Designing a minibinder against a putative pre-16S rRNA nuclease

The target is a putative pre-16S rRNA nuclease from the Parcubacteria group.

Target sequence: MKVLAIDYGAKRVGLAIGDSETNLALPHGVLADMNDDELVNRLKEIIIEEEIDIIIVGEPVTLMGHASEQTQKSREFAQFLEKYLTVPVKLFDERLTSRRADAATLGATMPTRNRDELAAMFLLQDYLDKQKSNNF

Starting binder: EEEEEEEEYEFMVKVFKDILKKLAEYSGNKEYEKLVKLVEAGEAEKAVKAFIKYLKENDGAKELQEFFKENNISAEEQYVIRKLLSKVMKKQ

The two are predicted to dock like this:
């Protein structure tokens, strides 16, 4: 099973790919400065090239579960992808992750592009870890 | 552009080697020591492929993540290593 994780942002989308064989999330680039059609077409190419079985999209809710503007945008993005892509798209609750403190710290010192990949990478790693824990 | 990519790759290989040394000390696992020697001999791509194979065969992702946490391996260092793995896997 191969999983594509997307860290959605208005101008940039960070990508990471992992699978059940390695259980490691690996960064897979950033898509920037694209309209919706361009983004969907590029994602379709990635799905075919990498044989992706499922997409996860980060859902940045607060620890109290309150939705932010970014939360709403991520939900709308996931719904948009479900419409146009051929694989399941799931939201993954970022409250279940420990990576946000690390990403915020590095955001001050890393190029913006790398930060988006890093965020997607850790989002995916948390997903893979939780899937493994739930399986036994 | 080519020169910049070579410099980035060599930096990633250096980080990978340094982390493999720490991992070998942490685990006591001689397989990681063999990978360090491959990198030192200029066989970094072979070392990365063998590392990936070892992780798959031994369910090694959990041990690796525990190592990262217990040895305070920074998110930046983790990113560099995982980026190197991704680049090597793309070449297949």
């Amino acid at each position: 099973m191969k999983v594509l994780a997307i860290d959605y942002g208005a101008k940039r989308v960070g990508l990471a790919i992992g699978d059940s064989e390695t259980n490691l999330a690996l960064p897979h680039g950033v898509l920037a400065d694209m309209n919706d059609d361009e983004l969907v077409n590029r994602l379709k190419e990635i799905i075919i090239e990498e044989e992706i079985d499922i997409i996860i999209v980060g859902e940045p809710v607060t620890l109290m579960g309150h939705a932010s503007e970014q939360t709403q945008k991520s939900r709308e993005f996931a719904q948009f992808l479900e419409k146009y892509l051929t694989v399941p798209v799931k939201l993954f609750d970022e409250r279940l992750t420990s990576r946000r403190a690390d990403a915020a710290t590095l955001g001050a010192t890393m190029p913006t592009r790398n930060r988006d990949e890093l965020a997607a990478m850790f989002l995916l790693q948390d997903y893979l870890d939780k899937q493994k824990s739930n399986n036994f | 552009e080519e020169e910049e990519e070579e410099e980035e790759y060599e930096f990633m290989v250096k980080v990978f080697k340094d982390i493999l040394k720490k991992l070998a000390e942490y685990s006591g696992n001689k397989e990681y020591e063999k990978l360090v020697k491959l990198v030192e001999a200029g066989e970094a791509e072979k070392a990365v492929k063998a590392f990936i194979k070892y992780l798959k065969e031994n369910d090694g992702a959990k041990e690796l993540q525990e190592f990262f946490k217990e040895n305070n391996i920074s998110a930046e260092e983790q990113y560099v290593i995982r980026k190197l793995l991704s680049k090597v896997m793309k070449k297949q």

All structures and binding outcomes here are computed predictions, not measurements.

1. The first design makes the substitution I52→M in binder helix 3, where isoleucine has no steady contact with the target. It is a better predicted binder and becomes the running best. M52 grazes target T22, L24 and L26, and binder R82 gains contact with target P27. The longer, flexible methionine probably reaches a surface that isoleucine cannot.

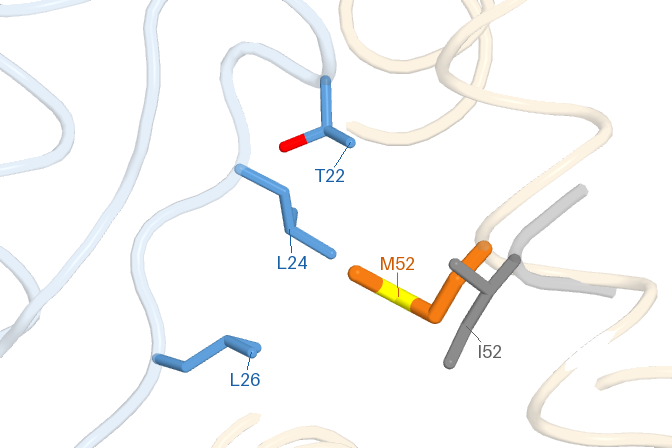
I52→M beside target T22, L24 and L26, with the old side chain gray, the new one orange and target residues blue. The close-ups each come from a single predicted structure, whose polar contacts are dashed; a bond that most other predictions lack is treated as absent in the text.

2. Y79→R and R82→I both alter binder helix 5. Y79 rests against target P27, M110 and L118 and hydrogen-bonds to N114 and E117. R82 lies against target L26, P27 and M121 and hydrogen-bonds to Q125 and the A25 backbone. The pair is predicted to weaken binding greatly. No reliable pose emerges, perhaps because so much packing and hydrogen bonding is disturbed at once.

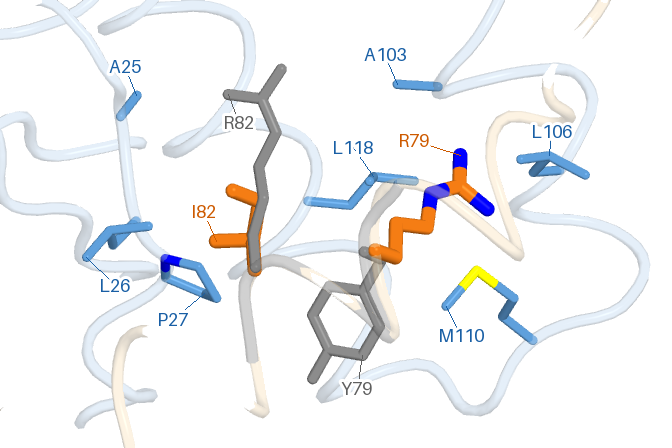
Y79→R and R82→I laid onto the earlier pose, with target A25, L26, P27, A103, L106, M110 and L118.

3. A41→S changes a helix 2 residue with no lasting target contact. Predicted binding is about the same, and alanine stays. Serine also makes no steady contact, which likely explains the indifference.

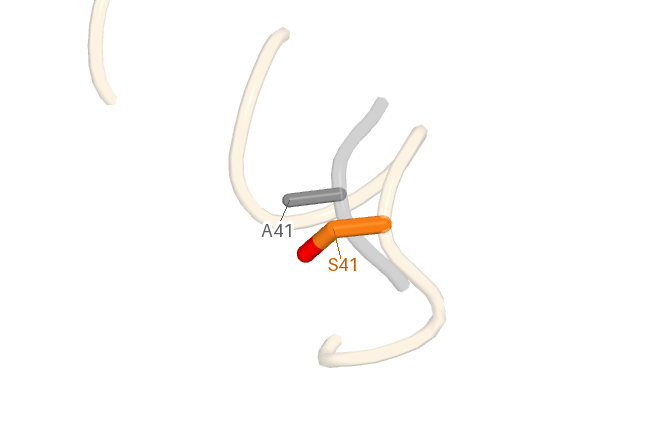
A41→S, with no target residue near enough to draw.

4. L64→Q in helix 4 comes with K90→E in helix 5; the leucine touches target L24, and the lysine target H28. This is a far poorer predicted binder. Q64 only brushes L24, E90 leaves H28, and the pose shifts, breaking the salt bridges from binder K56 and D59 to target E21 and K132. A polar amide may suit the greasy L24 badly, though the charge reversal could matter as much.

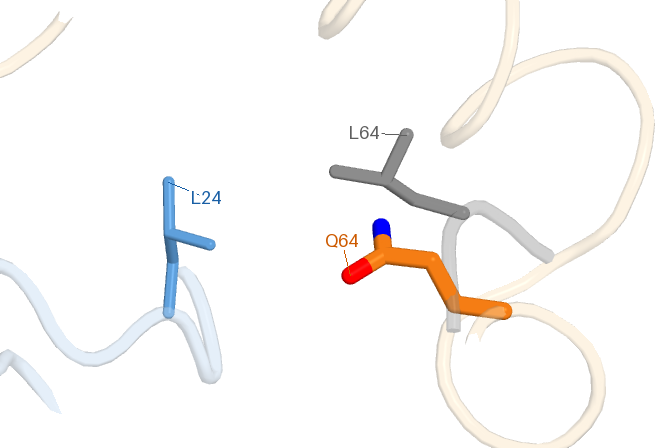
L64→Q next to target L24.

5. A75→L enlarges a helix 5 residue that sits against target F122, while R82→E replaces the arginine bonded to target A25 and Q125. Predicted binding weakens sharply, and the binder cannot be placed with confidence. Glutamate cannot donate hydrogen bonds as arginine does, and leucine may crowd F122, so either could be responsible.

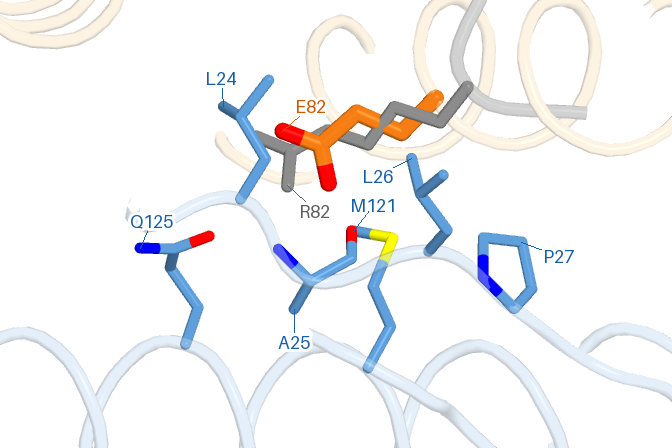
R82→E with target L24 through P27, M121 and Q125.

6. R82→H on its own changes the residue that spans target A25, L26, P27, M121 and Q125. The design is a poorer predicted binder. Histidine keeps the A25 backbone bond and touches L26 and M121, but loses P27 and Q125. Binder Q65 also loses its hydrogen bond to Q125. Histidine seems too short to bridge the target's A25 loop and Q125 helix.

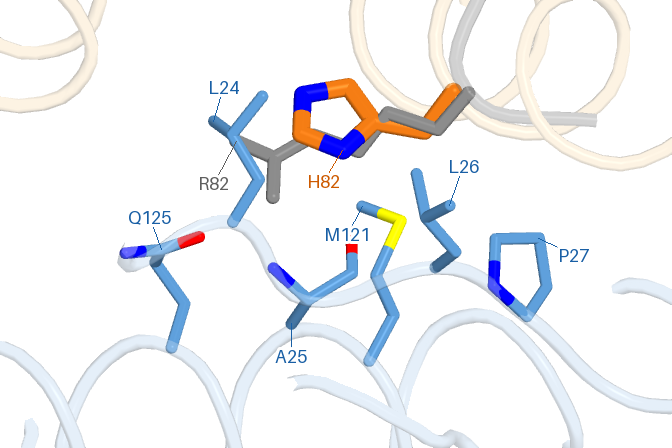
R82→H with target L24 through P27, M121 and Q125.

7. Next come Q65→V in helix 4 and S86→L in helix 5. Q65 hydrogen-bonds to target Q125, while S86 touches target L26 and bonds to the P27 backbone. Binding is predicted to be much weaker, with no dependable pose. Neither new side chain can hydrogen-bond, and leucine may be too bulky so near the target backbone.

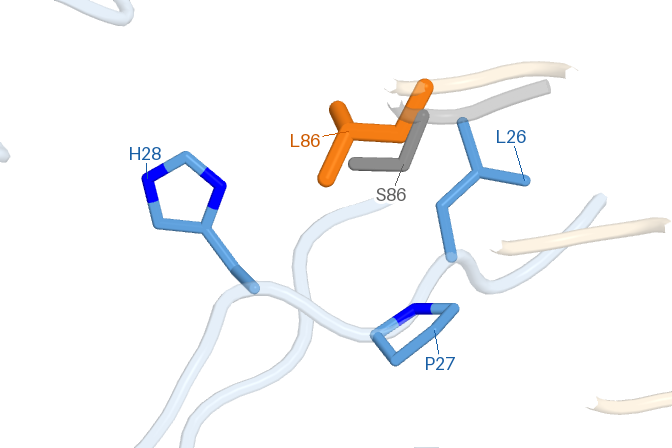
S86→L beside target L26, P27 and H28.

8. M52→I reverts the methionine that skims target T22, L24 and L26, and R82→Y puts a ring in place of the arginine linking target A25 and Q125. Together they are predicted to weaken binding. The pose shifts, I52 has no steady contact, and Y82 meets target P27 and M121 without either hydrogen bond. Both substitutions plausibly contribute.

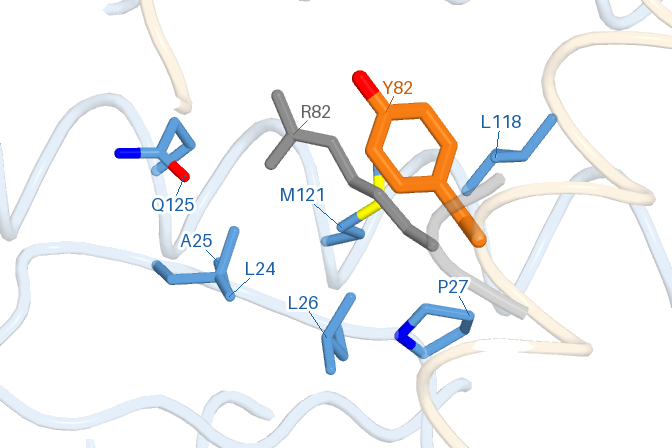
R82→Y with target L24 through P27, L118, M121 and Q125.

9. L55→N changes a helix 3 residue in light contact with target L24, and Q65→F replaces a hydrogen-bond partner of target Q125. The result is a poorer predicted binder. N55 bonds to the target T22 backbone and F65 lies against L24 and Q125, while binder M52 gains packing on L24 and binder L64 loses it. The new contacts may not repay the loss of that leucine contact and the glutamine's hydrogen bond.

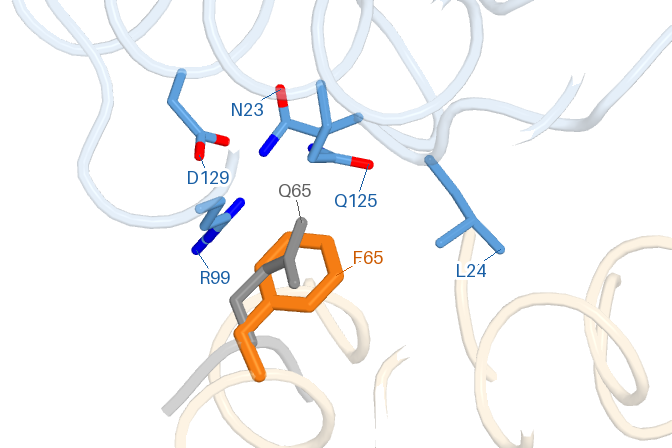
Q65→F with target N23, L24, R99, Q125 and D129.

10. L55→I and K90→R alter the leucine that grazes target L24 and the lysine that rests on target H28. They are predicted to strengthen binding, and both join M52 in the running best. I55 settles against target T22, R90 keeps H28, and M52 now sits firmly on L24. A snugger fit along this target loop may be the reason, though neither substitution is tested alone.

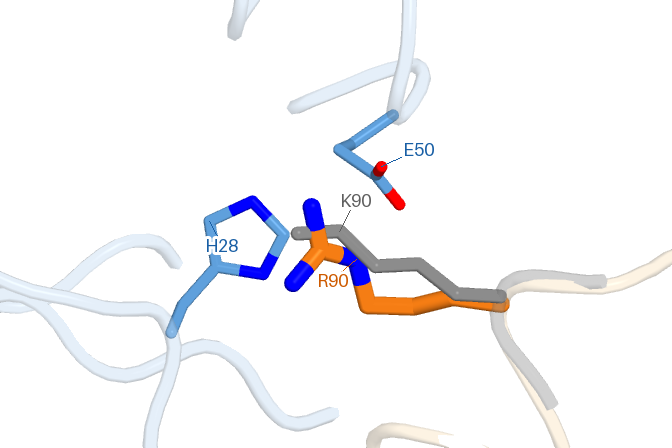
K90→R near target H28 and E50.

11. K22→L, at a helix 1 position without steady target contact, accompanies R82→H, at the arginine bonded to target A25 and Q125. Predicted binding weakens. Binder L22 makes no steady contact either, and H82 touches target L26, P27 and M121 but forms neither hydrogen bond. Given design 6, histidine is the likelier cause.

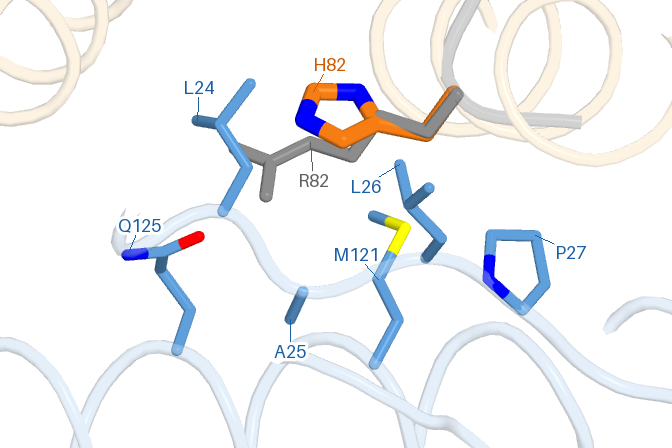
R82→H among target L24 through P27, M121 and Q125.

12. R82→H is now paired with M89→L in helix 5. The arginine bridges target A25 and Q125, whereas the methionine has no regular target partner. This design is a poorer predicted binder. L89 brushes target L26, binder S86 loses its contact there, and H82 packs without hydrogen bonds. A faint nonpolar contact apparently cannot replace the arginine's bonds.

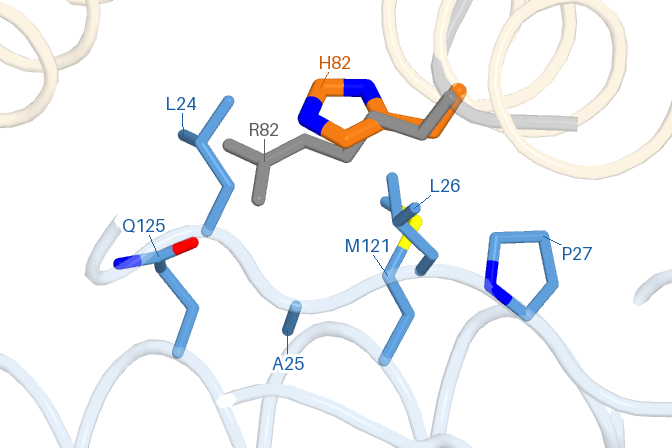
R82→H facing target L24 through P27, M121 and Q125.

13. Q78→Y replaces a helix 5 glutamine that leans on target F122. It is predicted to weaken binding greatly. Tyrosine leaves F122 and only skims target M121, while binder A61, L64 and Q65 lose their packing on target N23, L24 and Q125, respectively. The ring may fit poorly here and pry helix 4 away.

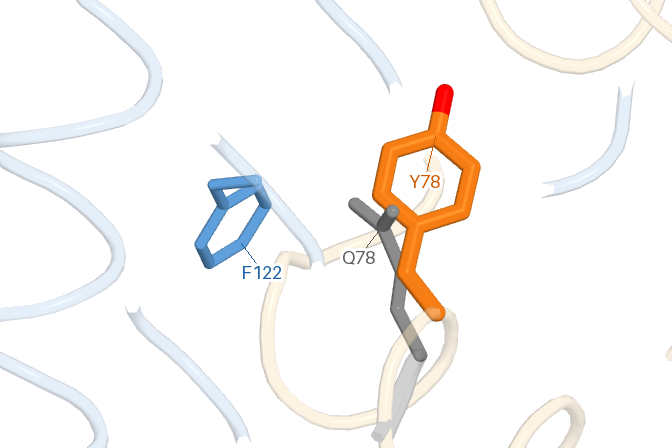
Q78→Y beside target F122.

14. E1→S at the binder's N-terminus and D18→K in helix 1 replace acidic residues that have no steady target contact. The design is a better predicted binder and becomes the running best. Neither new residue engages the target, so contacts do not explain the gain.

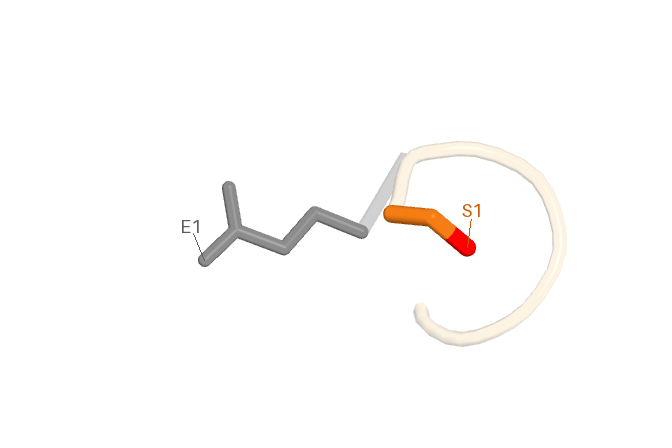
E1→S, with no target residue close enough to show.

15. G60→L adds a side chain at a helix 4 position with no stable target contact, and R82→H replaces the bridge between target A25 and Q125. Predicted binding is far weaker. L60 finds no partner, H82 lacks both hydrogen bonds, and binder I55 and L64 lose target T22 and L24. The drop exceeds that in the other histidine designs, suggesting that leucine disturbs the start of helix 4.

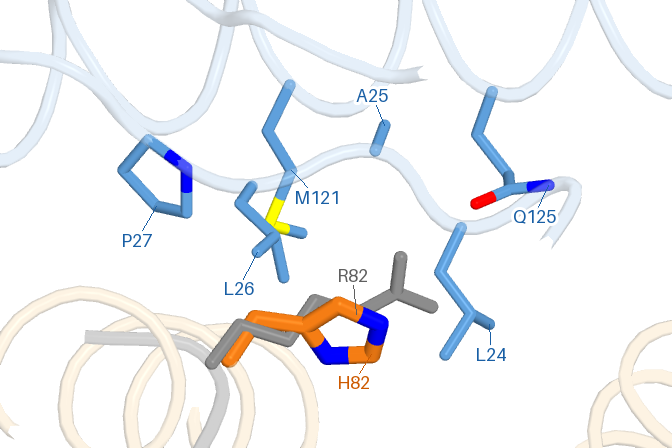
R82→H alongside target L24 through P27, M121 and Q125.

16. Y79→K and R82→T replace the tyrosine bonded to target N114 and E117 and the arginine bonded to target A25 and Q125. This is a much poorer predicted binder, with no trustworthy pose. Lysine probably cannot reproduce the ring's broad packing, and threonine lacks arginine's reach, but their effects cannot be separated.

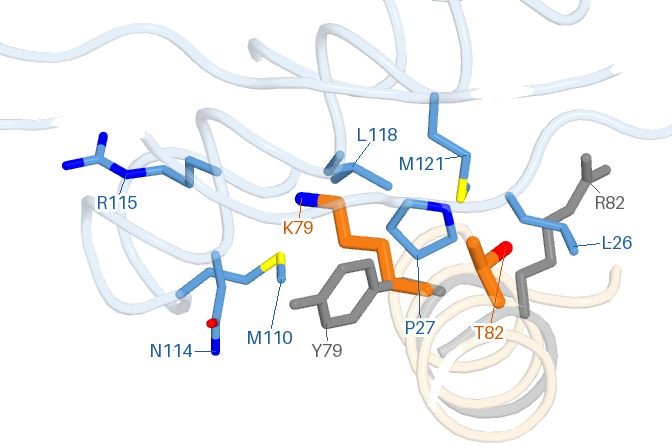
Y79→K and R82→T laid onto the earlier pose, with target L26, P27, M110, N114, R115, L118 and M121.

The overall best is design 14, which carries E1→S, D18→K, I52→M, L55→I and K90→R. It is a far better predicted binder than the start, and its interface is modelled with confidence.

Final binder: SEEEEEEEYEFMVKVFKKILKKLAEYSGNKEYEKLVKLVEAGEAEKAVKAFMKYIKENDGAKELQEFFKENNISAEEQYVIRKLLSKVMRKQ

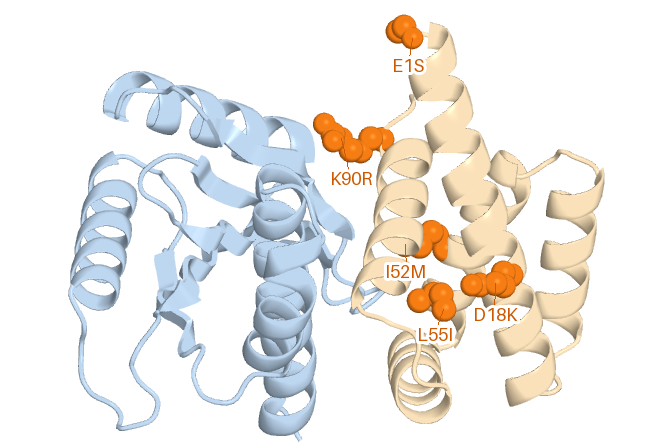
The final complex, with the target pale blue, the binder pale orange and side chains that differ from the start as orange spheres.

The predictions favor a binder anchored by helix 5. Position 82 has the clearest preference: arginine, which lies across target L26, P27 and M121 while bonding to both A25 and Q125. Binder Y79 offers a ring to the nonpolar patch around target M110 and L118, along with hydrogen bonds to N114 and E117, and the small S86 bonds to the target P27 backbone. Both look worth keeping, though neither is changed alone.

Along the target's T22 to L24 loop, the predictions favor nonpolar side chains, as in binder M52, I55 and L64. Around these, binder Q65 bonds to target Q125, R90 rests on target H28, and K56, D59 and K83 form salt bridges with target E21, K132 and E117. The clearest things to avoid are replacing R82 and putting tyrosine at 78. On the weaker evidence of paired substitutions, the predictions also disfavor polar residues at 55 or 64, nonpolar ones at 65 or 86, glutamate at 90 and leucine at 60.